The target is a glyoxalase from Lactobacillales, and the sequence shown may be only one domain of it.

Target sequence: MKKTEIAIFLTLNGKANEAIEFYQTLFNGDLLFKITNKEFKERMNPTIEIPKEEEAFISHSILMIGNLQLQIADNPVYPSMTFVEGTTMSFSVLTKNIGEAQTLYEDIVAYKDTVILQEPTTNEFADFYAIVKDPYGVIIQLTNEREADPSKKGNQ

The binder is a nanobody, numbered here sequentially along its chain rather than by an antibody scheme.

Starting nanobody sequence: QVQLVESGGGLVQAGGSLRLSCAASGYIRYFIAMGWYRQAPGKERELVAGIFIARGKKYYADSVKGRFTISRDNAKNTVYLQMNSLKPEDTAVYYCAALAVDDEIEDYWGQGTQVTVSS

Predicted complex (target, then binder):
């Protein structure tokens, strides 16, 4: 019997296919699958009507980033709600070293539609900390946390 | 290596009910959708009902809306088709199908179960 798991689901308004490539490249993700509205109609539900302009929209996809499932689709989760970009959630990207964090930052900010919310800085817990809003409206916190220093625990 | 096994078919009088089950066995990385199709003699196979595994979204052929209900038991990898108010035109072989990911997106089909609705 499987345990309960959590995945992240991104609902994008027609930009899901671009976003899949963006996150796959950025995080070296493993794309399990993606399926368009047209492909899903042809393979499972031939009775649905799909506007021609929405045939290429992503019906569902799963991108693995390490052990995390990132699910990306263009279909609204709550059809009566308008698509909006929000601030409640963000990706917290924890990198192995400062070089990785710097490279990710530079790669993201090279995109024309990226918004820098916090330029790279050092803070109480991290040797690298930056906040961007990526081209798909996702807030990303890029962090390289300090490792615990065993000498401080035993020395002082 | 994935197998779909249907059960619950049979003979029933018009106005009656049947419940079909489809159990999936074997290893699969991810199920995208599962559903029921039917084929009457001399006709093409047609969709009856399906369920998109993420979020449980259901869809139905117009001819069965309000009479048939698809449901899923996640713990058992099983989908059900509750068929109420059956009509003679519902007579067909009912097939379970799955769209799933192994290495690539693949279609899987069960062997079918006969449903016969008498007048």
């Amino acid at each position: 019997m499987k345990k309960t798991e959590i995945a992240i689901f991104l609902t994008l308004n027609g930009k899901a296919n671009e976003a899949i490539e963006f996150y796959q490249t950025l995080f070296n993700g493993d794309l399990l699958f993606k399926i368009t509205n047209k492909e899903f109609k042809e393979r499972m539900n031939p009775t649905i009507e799909i506007p021609k302009e929405e045939e290429a929209f992503i019906s569902h996809s799963i991108l693995m980033i390490g052990n995390l499932q990132l699910q990306i689709a263009d279909n609204p989760v709550y059809p009566s709600m308008t698509f909006v970009e929000g601030t409640t959630m963000s990706f917290s990207v924890l990198t192995k070293n400062i070089g990785e964090a710097q490279t990710l930052y530079e790669d993201i900010v090279a995109y024309k539609d990226t918004v820098i919310l916090q330029e790279p800085t050092t803070n109480e817990f991290a040797d690298f900390y930056a906040i961007v809003k990526d081209p798909y409206g996702v807030i990303i916190q890029l962090t390289n946390e300090r490792e615990a220093d065993p000498s401080k625990k035993g020395n002082q | 290596q994935v197998q779909l096994v249907e059960s619950g078919g049979g003979l029933v009088q018009a106005g009656g009910s049947l419940r079909l089950s489809c159990a999936a066995s074997g290893y699969i990385r991810y199920f995208i959708a599962m559903g029921w199709y039917r084929q009457a003699p001399g006709k093409e196979r047609e969709l009856v009902a399906g369920i998109f595994i993420a979020r449980g979204k259901k869809y139905y052929a117009d001819s069965v809306k309000g009479r048939f209900t698809i449901s899923r038991d996640n713990a058992k990898n099983t989908v059900y088709l509750q068929m109420n108010s059956l009509k003679p035109e519902d007579t067909a072989v009912y097939y379970c199908a799955a769209l799933a990911v192994d290495d690539e997106i693949e279609d899987y089909w069960g062997q079918g179960t006969q449903v016969t609705v008498s007048s």

Everything below, the structures as well as the verdicts on binding, was computed from predicted complexes, and none of it was measured.

The first variant carried A54F, G56N and D107N. For this triple variant, predicted affinity for the target rose far above that of the starting design. Position 54 sits in CDR2, where the original alanine made only slight contact with the target's H60. Phenylalanine in its place packed against F9 and H60, two residues on the target's strands. G56, also in CDR2, had no steady partner, and neither did N56. In CDR3, D107 had formed a salt bridge with the target's R43; N107 gave that up for a side-chain hydrogen bond to the R43 backbone. The new aromatic surface at 54 is the most visible gain and may explain much of the improvement, but the three mutations came together and can't be separated here. All three went into the template.

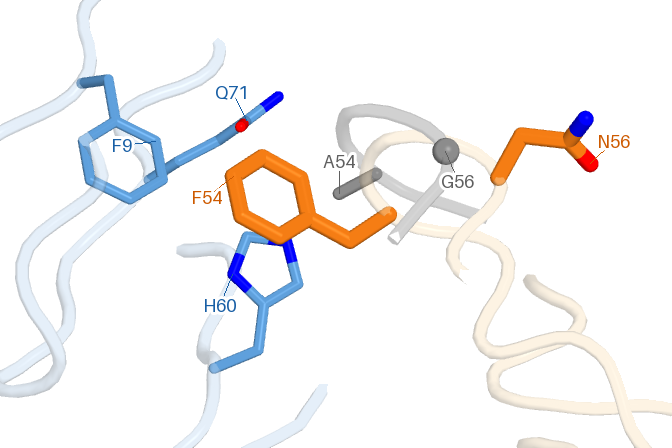
A54F and G56N in close-up, with the old side chains gray, the new ones orange and the target's F9, H60 and Q71 blue. These views use one predicted model apiece and draw its polar contacts as dashes; the text goes by what most predictions agree on, which may be fewer bonds.

Next came R29V, I32Q and A98L. The combined substitution was predicted to reduce affinity for the target drastically. In the template, R29 of CDR1 paired with the target's D30 in a salt bridge, I32 of the same loop lay against F33 and F40, and A98 in CDR3 just grazed M44. The prediction for the variant gave no bound arrangement that could be trusted, so there are no new contacts to compare. Valine can't replace arginine's charge, and glutamine is a polar substitute for a greasy side chain, so either could plausibly have hurt. The template stayed as it was.

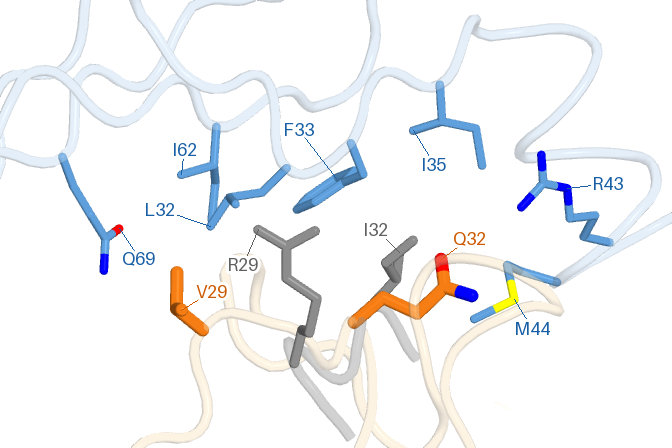
R29V and I32Q in close-up, with the target's L32, F33, I35, R43, M44, I62 and Q69.

The variant after that combined Y30L, I105Q and E106W. Against the target, it was expected to perform far worse than the template. Y30, in CDR1, had packed on the target's F33 and I62. I105, in CDR3, had sat against F33, I35 and R43, with its own backbone hydrogen-bonded to R43, while its neighbor E106 touched R43 only lightly. Again the model offered no reliable placement of the binder. Putting a polar glutamine where isoleucine had met F33 and I35 is one likely problem, though the data don't single it out. None of the three was kept.

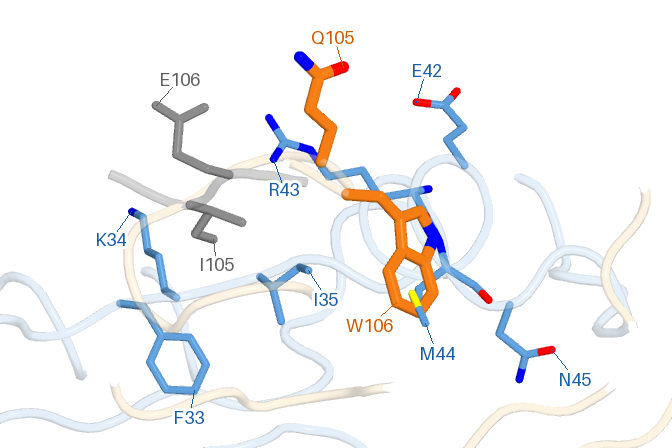
I105Q and E106W, with the variant laid onto the earlier design's pose, near the target's F33, K34, I35, E42, R43, M44 and N45.

Y30F, V101W and N107Y were then tried together. They left the binder's predicted hold on the target looser than the template's. This time there was a pose to examine, and it had shifted. F30 packed on the target's L32 and F33 rather than F33 and I62. At 101, in CDR3, valine had touched F33 alone, whereas tryptophan spread over L31, L32, F33 and K34. Y107 packed on R43 in place of asparagine's hydrogen bond to that residue's backbone. Elsewhere, A33 lost F40, Y59 lost its hydrogen bond to the M44 backbone, and Y37 exchanged a bond to the M44 backbone for one to R43's. F52 and F54 did pick up contacts, with F33 and Q71. The bulk of W101 may have forced the shift, at a cost its extra contacts didn't repay. The template was unchanged.

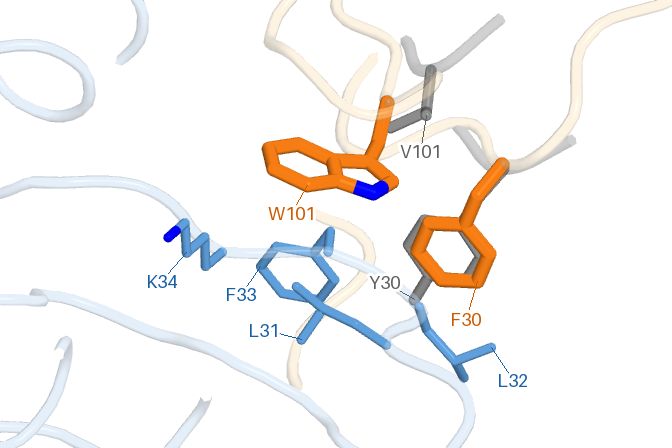
V101W and Y30F, with the old binder laid onto the new pose, near the target's L31, L32, F33 and K34.

R29V and A98L returned in the following variant, now alongside N107A. With these three in place, the binder was predicted to fall far short of the template. The starting contacts were the ones already met: R29 with D30, A98 lightly on M44, and N107 bonded to the R43 backbone. Once more no dependable pose emerged. Two variants sharing R29V and A98L had now failed badly in prediction, which casts suspicion on that pair without saying which member was at fault. The template carried on without them.

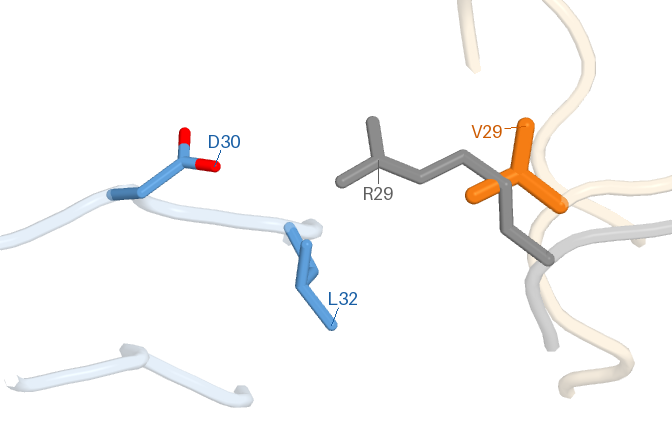
R29V in close-up, with the target's D30 and L32.

A33P, F52Y and F54P made up the next variant. With them, the binder likely ranked far below the template. A33, in CDR1, had packed on the target's helical F40 and M44; F52, in CDR2, on F40 and H60; and F54 on F9 and H60. The complex could not be placed with any confidence. Proline restricts the backbone and, at 54, also removes an aromatic ring, so two prolines in the binding loops are reasonable suspects. All three mutations were dropped.

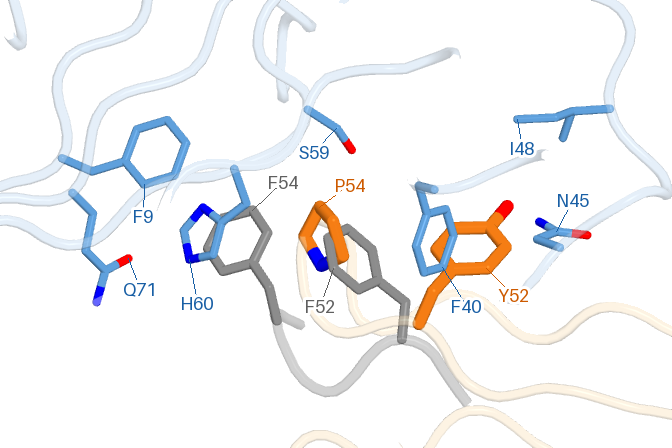
F54P and F52Y, with the variant laid onto the earlier design's pose, near the target's F9, F40, N45, I48, S59, H60 and Q71.

The following variant held M34V, F52D and I105L. For it, predicted affinity for the target rose above the template's. Residue 34, in CDR1, brushed M44 both before and after. D52 kept the contacts F52 had made with F40 and H60 and added a hydrogen bond to H60. L105 packed on I35 alone, losing isoleucine's contacts with F33 and R43 and its backbone bond to R43. Around them, R29 gained L32, and I32 gained I35 and H60, while Y59 lost both F40 and its bond to the M44 backbone, and A97 lost M44. The new polar link to H60 is a plausible source of the gain, though the mutations weren't tested apart. All three joined the template.

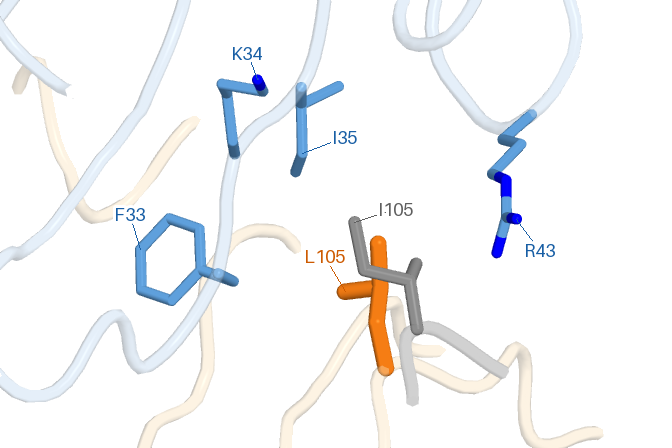
I105L in close-up, with the target's F33, K34, I35 and R43.

Y30F, A33N and Y59W followed. The combined substitution was predicted to reduce affinity for the target by a large margin. Y30 was now packing on L32, I62 and Q69 and hydrogen-bonding to Q69; F30, lacking the hydroxyl, kept L32 and I62 but lost Q69 entirely. N33 still packed on F40 and M44, and W59, in CDR2, traded M44 for F40 while holding N45. I32 also lost I35, and D52 lost F40. These changes look modest beside so large a drop, and the contacts don't fully explain it. The template stayed put.

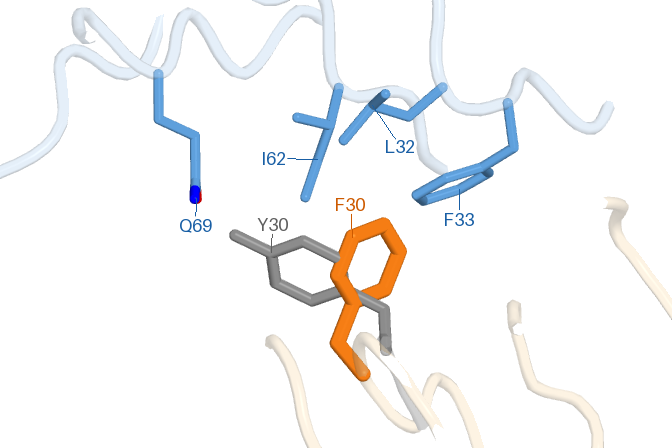
Y30F in close-up, with the target's L32, F33, I62 and Q69.

I32L was tested alone. Against the target, this variant was predicted to perform worse than the template. I32 had packed on F33, I35 and H60; L32 kept F33 and H60 but not I35. D52 also lost its packing on H60, and F54 its contact with S61. L105 regained F33 and a backbone bond to R43, and Y59 bonded to the M44 backbone again, but this evidently didn't compensate. Since leucine is as greasy as isoleucine, the difference probably lies in shape. I32 remained.

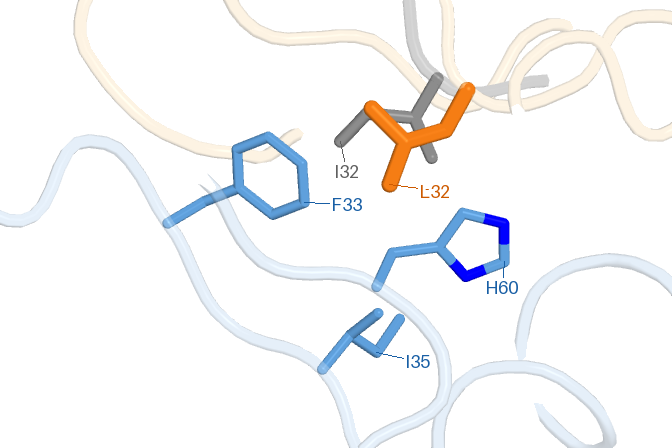
I32L in close-up, with the target's F33, I35 and H60.

E106L, also a single mutation, came next. It left the binder's predicted hold on the target about as it was. Glutamate and leucine both made only glancing contact with R43, so this CDR3 position seems to lie at the margin of the interface, where even the loss of a negative charge near an arginine mattered little. The template kept E106.

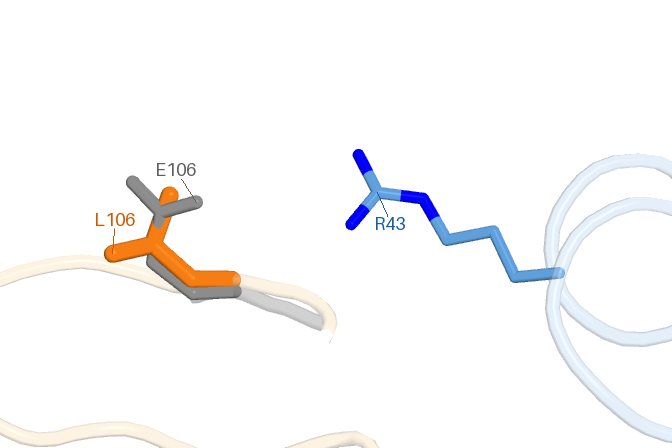
E106L in close-up, with the target's R43.

At position 55 in CDR2, R55Y was the only change. With it in place, the binder was predicted to outperform the template. R55 had hydrogen-bonded to the backbones of S59 and N75 and packed on N75. Y55 kept the bond to the S59 backbone, gave up N75, and packed on F9, H60 and V77. Tyrosine probably suits this spot because its ring can lie against a largely greasy patch while its hydroxyl still serves a polar partner. With no other mutation present, the predicted gain belongs to R55Y, which entered the template.

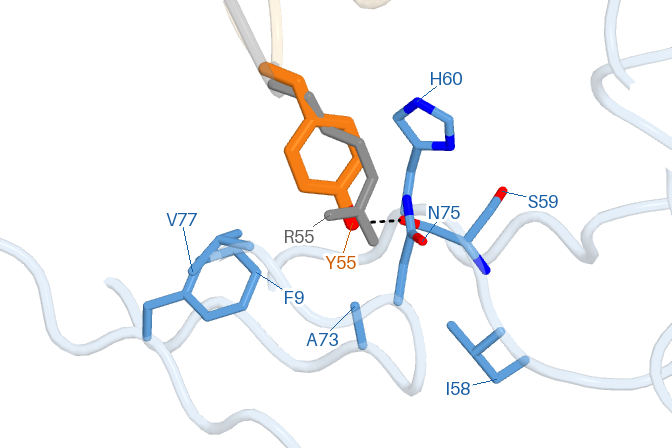
R55Y in close-up, with the target's F9, I58, S59, H60, A73, N75 and V77.

D52T put the CDR2 aspartate to the test. With threonine there, the binder likely ranked far below the template. T52 still packed on F40 but lost both its packing on H60 and its hydrogen bond to that histidine. Y55 formed a bond to H60, yet I32 lost I35 and H60, and F54 lost S61. Histidine can carry positive charge, so an acidic partner may simply suit it better than a neutral one. D52 stayed.

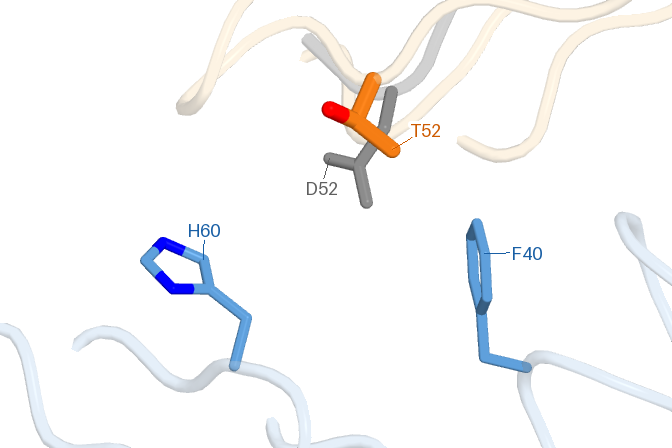
D52T in close-up, with the target's F40 and H60.

The next variant joined I32L to A98K and V101T. For this combination, predicted affinity for the target fell below the template's. L32 again missed I35, K98 grazed M44 much as alanine had, and T101 touched L32 and F33 only faintly where V101 had packed on F33. R29 lost its salt bridge with D30 and its packing on L32, and Y30 lost F33. I32L had already scored as harmful by itself, so it probably contributed; what the other two added is unclear. The template was not altered.

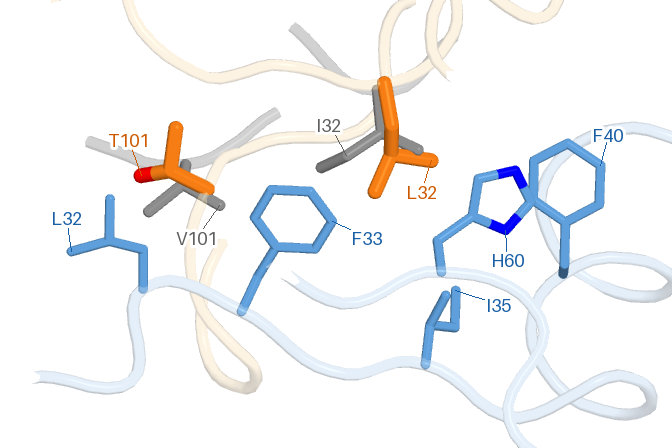
I32L and V101T in close-up, with the target's L32, F33, I35, F40 and H60.

D52E kept the negative charge but lengthened the side chain. The substitution was predicted to reduce affinity for the target. E52 packed on F40 but, like threonine, lost H60 altogether. R29's salt bridge with D30 went too, as did I32's contact with I35, and Y30 exchanged F33 for L32 and a bond to Q69. Charge alone therefore seems not to be enough: the acid probably also has to be the right length. Aspartate was retained.

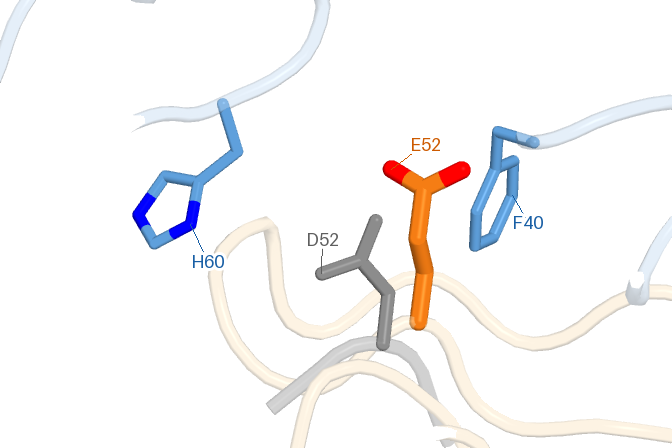
D52E in close-up, with the target's F40 and H60.

N107A was then examined by itself. Against the target, it was predicted to perform on par with the template. N107 had hydrogen-bonded to both the backbone and the side chain of R43, and A107 made only faint contact there. Losing those bonds cost nothing noticeable, perhaps because polar groups at an exposed edge can bond to water instead. The template kept N107.

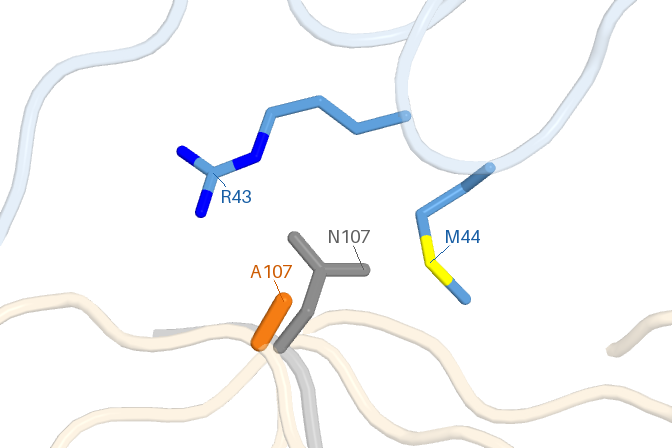
N107A in close-up, with the target's R43 and M44.

F54L swapped the CDR2 phenylalanine for a smaller greasy residue. It left the predicted hold on the target looser than the template's. F54 had by now come to touch F9, F33, H60, S61, I62 and Q71, whereas L54 reached only H60 and Q71, and I32 lost I35 as well. The broad aromatic ring probably covers ground that leucine can't. F54 was kept.

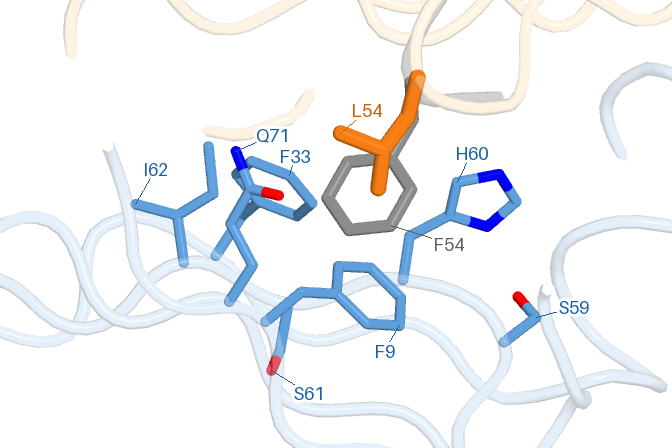
F54L in close-up, with the target's F9, F33, S59, H60, S61, I62 and Q71.

A33R, V34S and A98P were introduced together. With them in place, the binder was predicted to underperform the template badly. A33 had packed on F40 and M44, while V34 and A98 each lightly met M44. No believable bound pose came out. A long, charged arginine in alanine's place against F40 and M44 is an obvious candidate, but the result can't be assigned to it. The template was untouched.

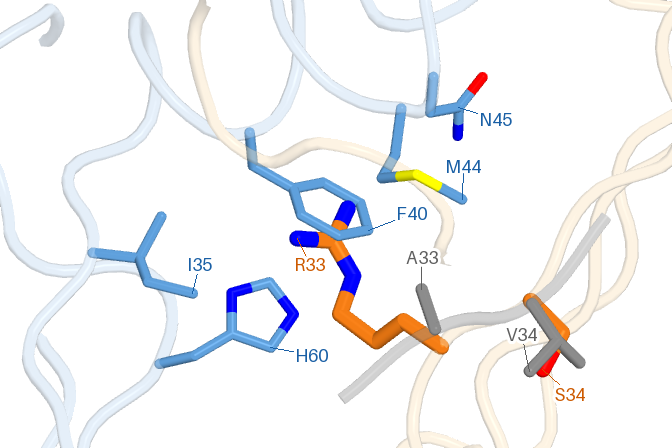
A33R and V34S, with the variant laid onto the earlier design's pose, near the target's I35, F40, M44, N45 and H60.

Y30H, I32M and L105Y were the last to be tried. With them, the binder likely ranked far below the template. H30 kept I62 but lost F33; M32 held F33 and H60 and gained I62 but lost I35; and Y105 retained only a light touch on R43 where L105 had packed on I35 and R43. R29's salt bridge with D30 disappeared, and F54 let go of F33 and I62. New contacts from L99 to F33 and V101 to L32 didn't make up for this. The weakened greasy packing around F33 and I35 is a likely cause, shared among the three.

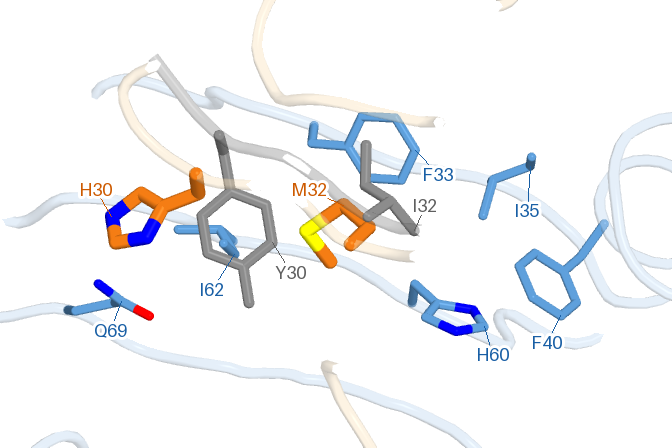
I32M and Y30H in close-up, with the target's F33, I35, F40, H60, I62 and Q69.

The best design overall was therefore the template that R55Y completed, carrying M34V, F52D, A54F, R55Y, G56N, I105L and D107N. It was predicted to bind far better than the starting nanobody, with a confidently modelled interface.

Final nanobody sequence: QVQLVESGGGLVQAGGSLRLSCAASGYIRYFIAVGWYRQAPGKERELVAGIDIFYNKKYYADSVKGRFTISRDNAKNTVYLQMNSLKPEDTAVYYCAALAVDDELENYWGQGTQVTVSS

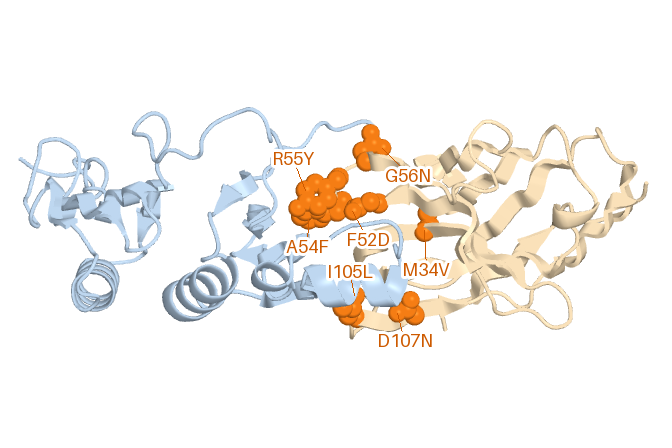
The whole final complex, target pale blue and binder pale orange, with the side chains that differ from the start as orange spheres.

What this target appears to want is a greasy, aromatic surface with one well-placed acid. The predictions favor CDR2 as the center of it: a phenylalanine at 54 to spread across F9, F33, H60 and I62; a tyrosine at 55 to cover F9, H60 and V77 while bonding to the S59 backbone; and an aspartate at 52 for H60, since neither threonine nor the longer glutamate held that histidine. In CDR1, they favor isoleucine at 32, whose reach to I35 was lost with leucine.

Other positions are less certain, because their mutations were tried only in groups. Keeping tyrosine at 30, arginine at 29 opposite D30, and small alanines at 33 and 98 looks prudent, as every variant that altered them was predicted to be worse. The same holds for valine at 101, where neither a bulky tryptophan nor a polar threonine appeared in a better variant. At 105, leucine came in with a gain, while glutamine and tyrosine appeared only in losing groups. Positions 106 and 107 seem more forgiving, since E106L and N107A each made little difference alone. The predictions advise against prolines in the binding loops, polar or charged replacements where the binder meets F33, I35, F40 and M44, and judging a mutation by its number of new contacts: W101 gained several, and its variant still lost ground.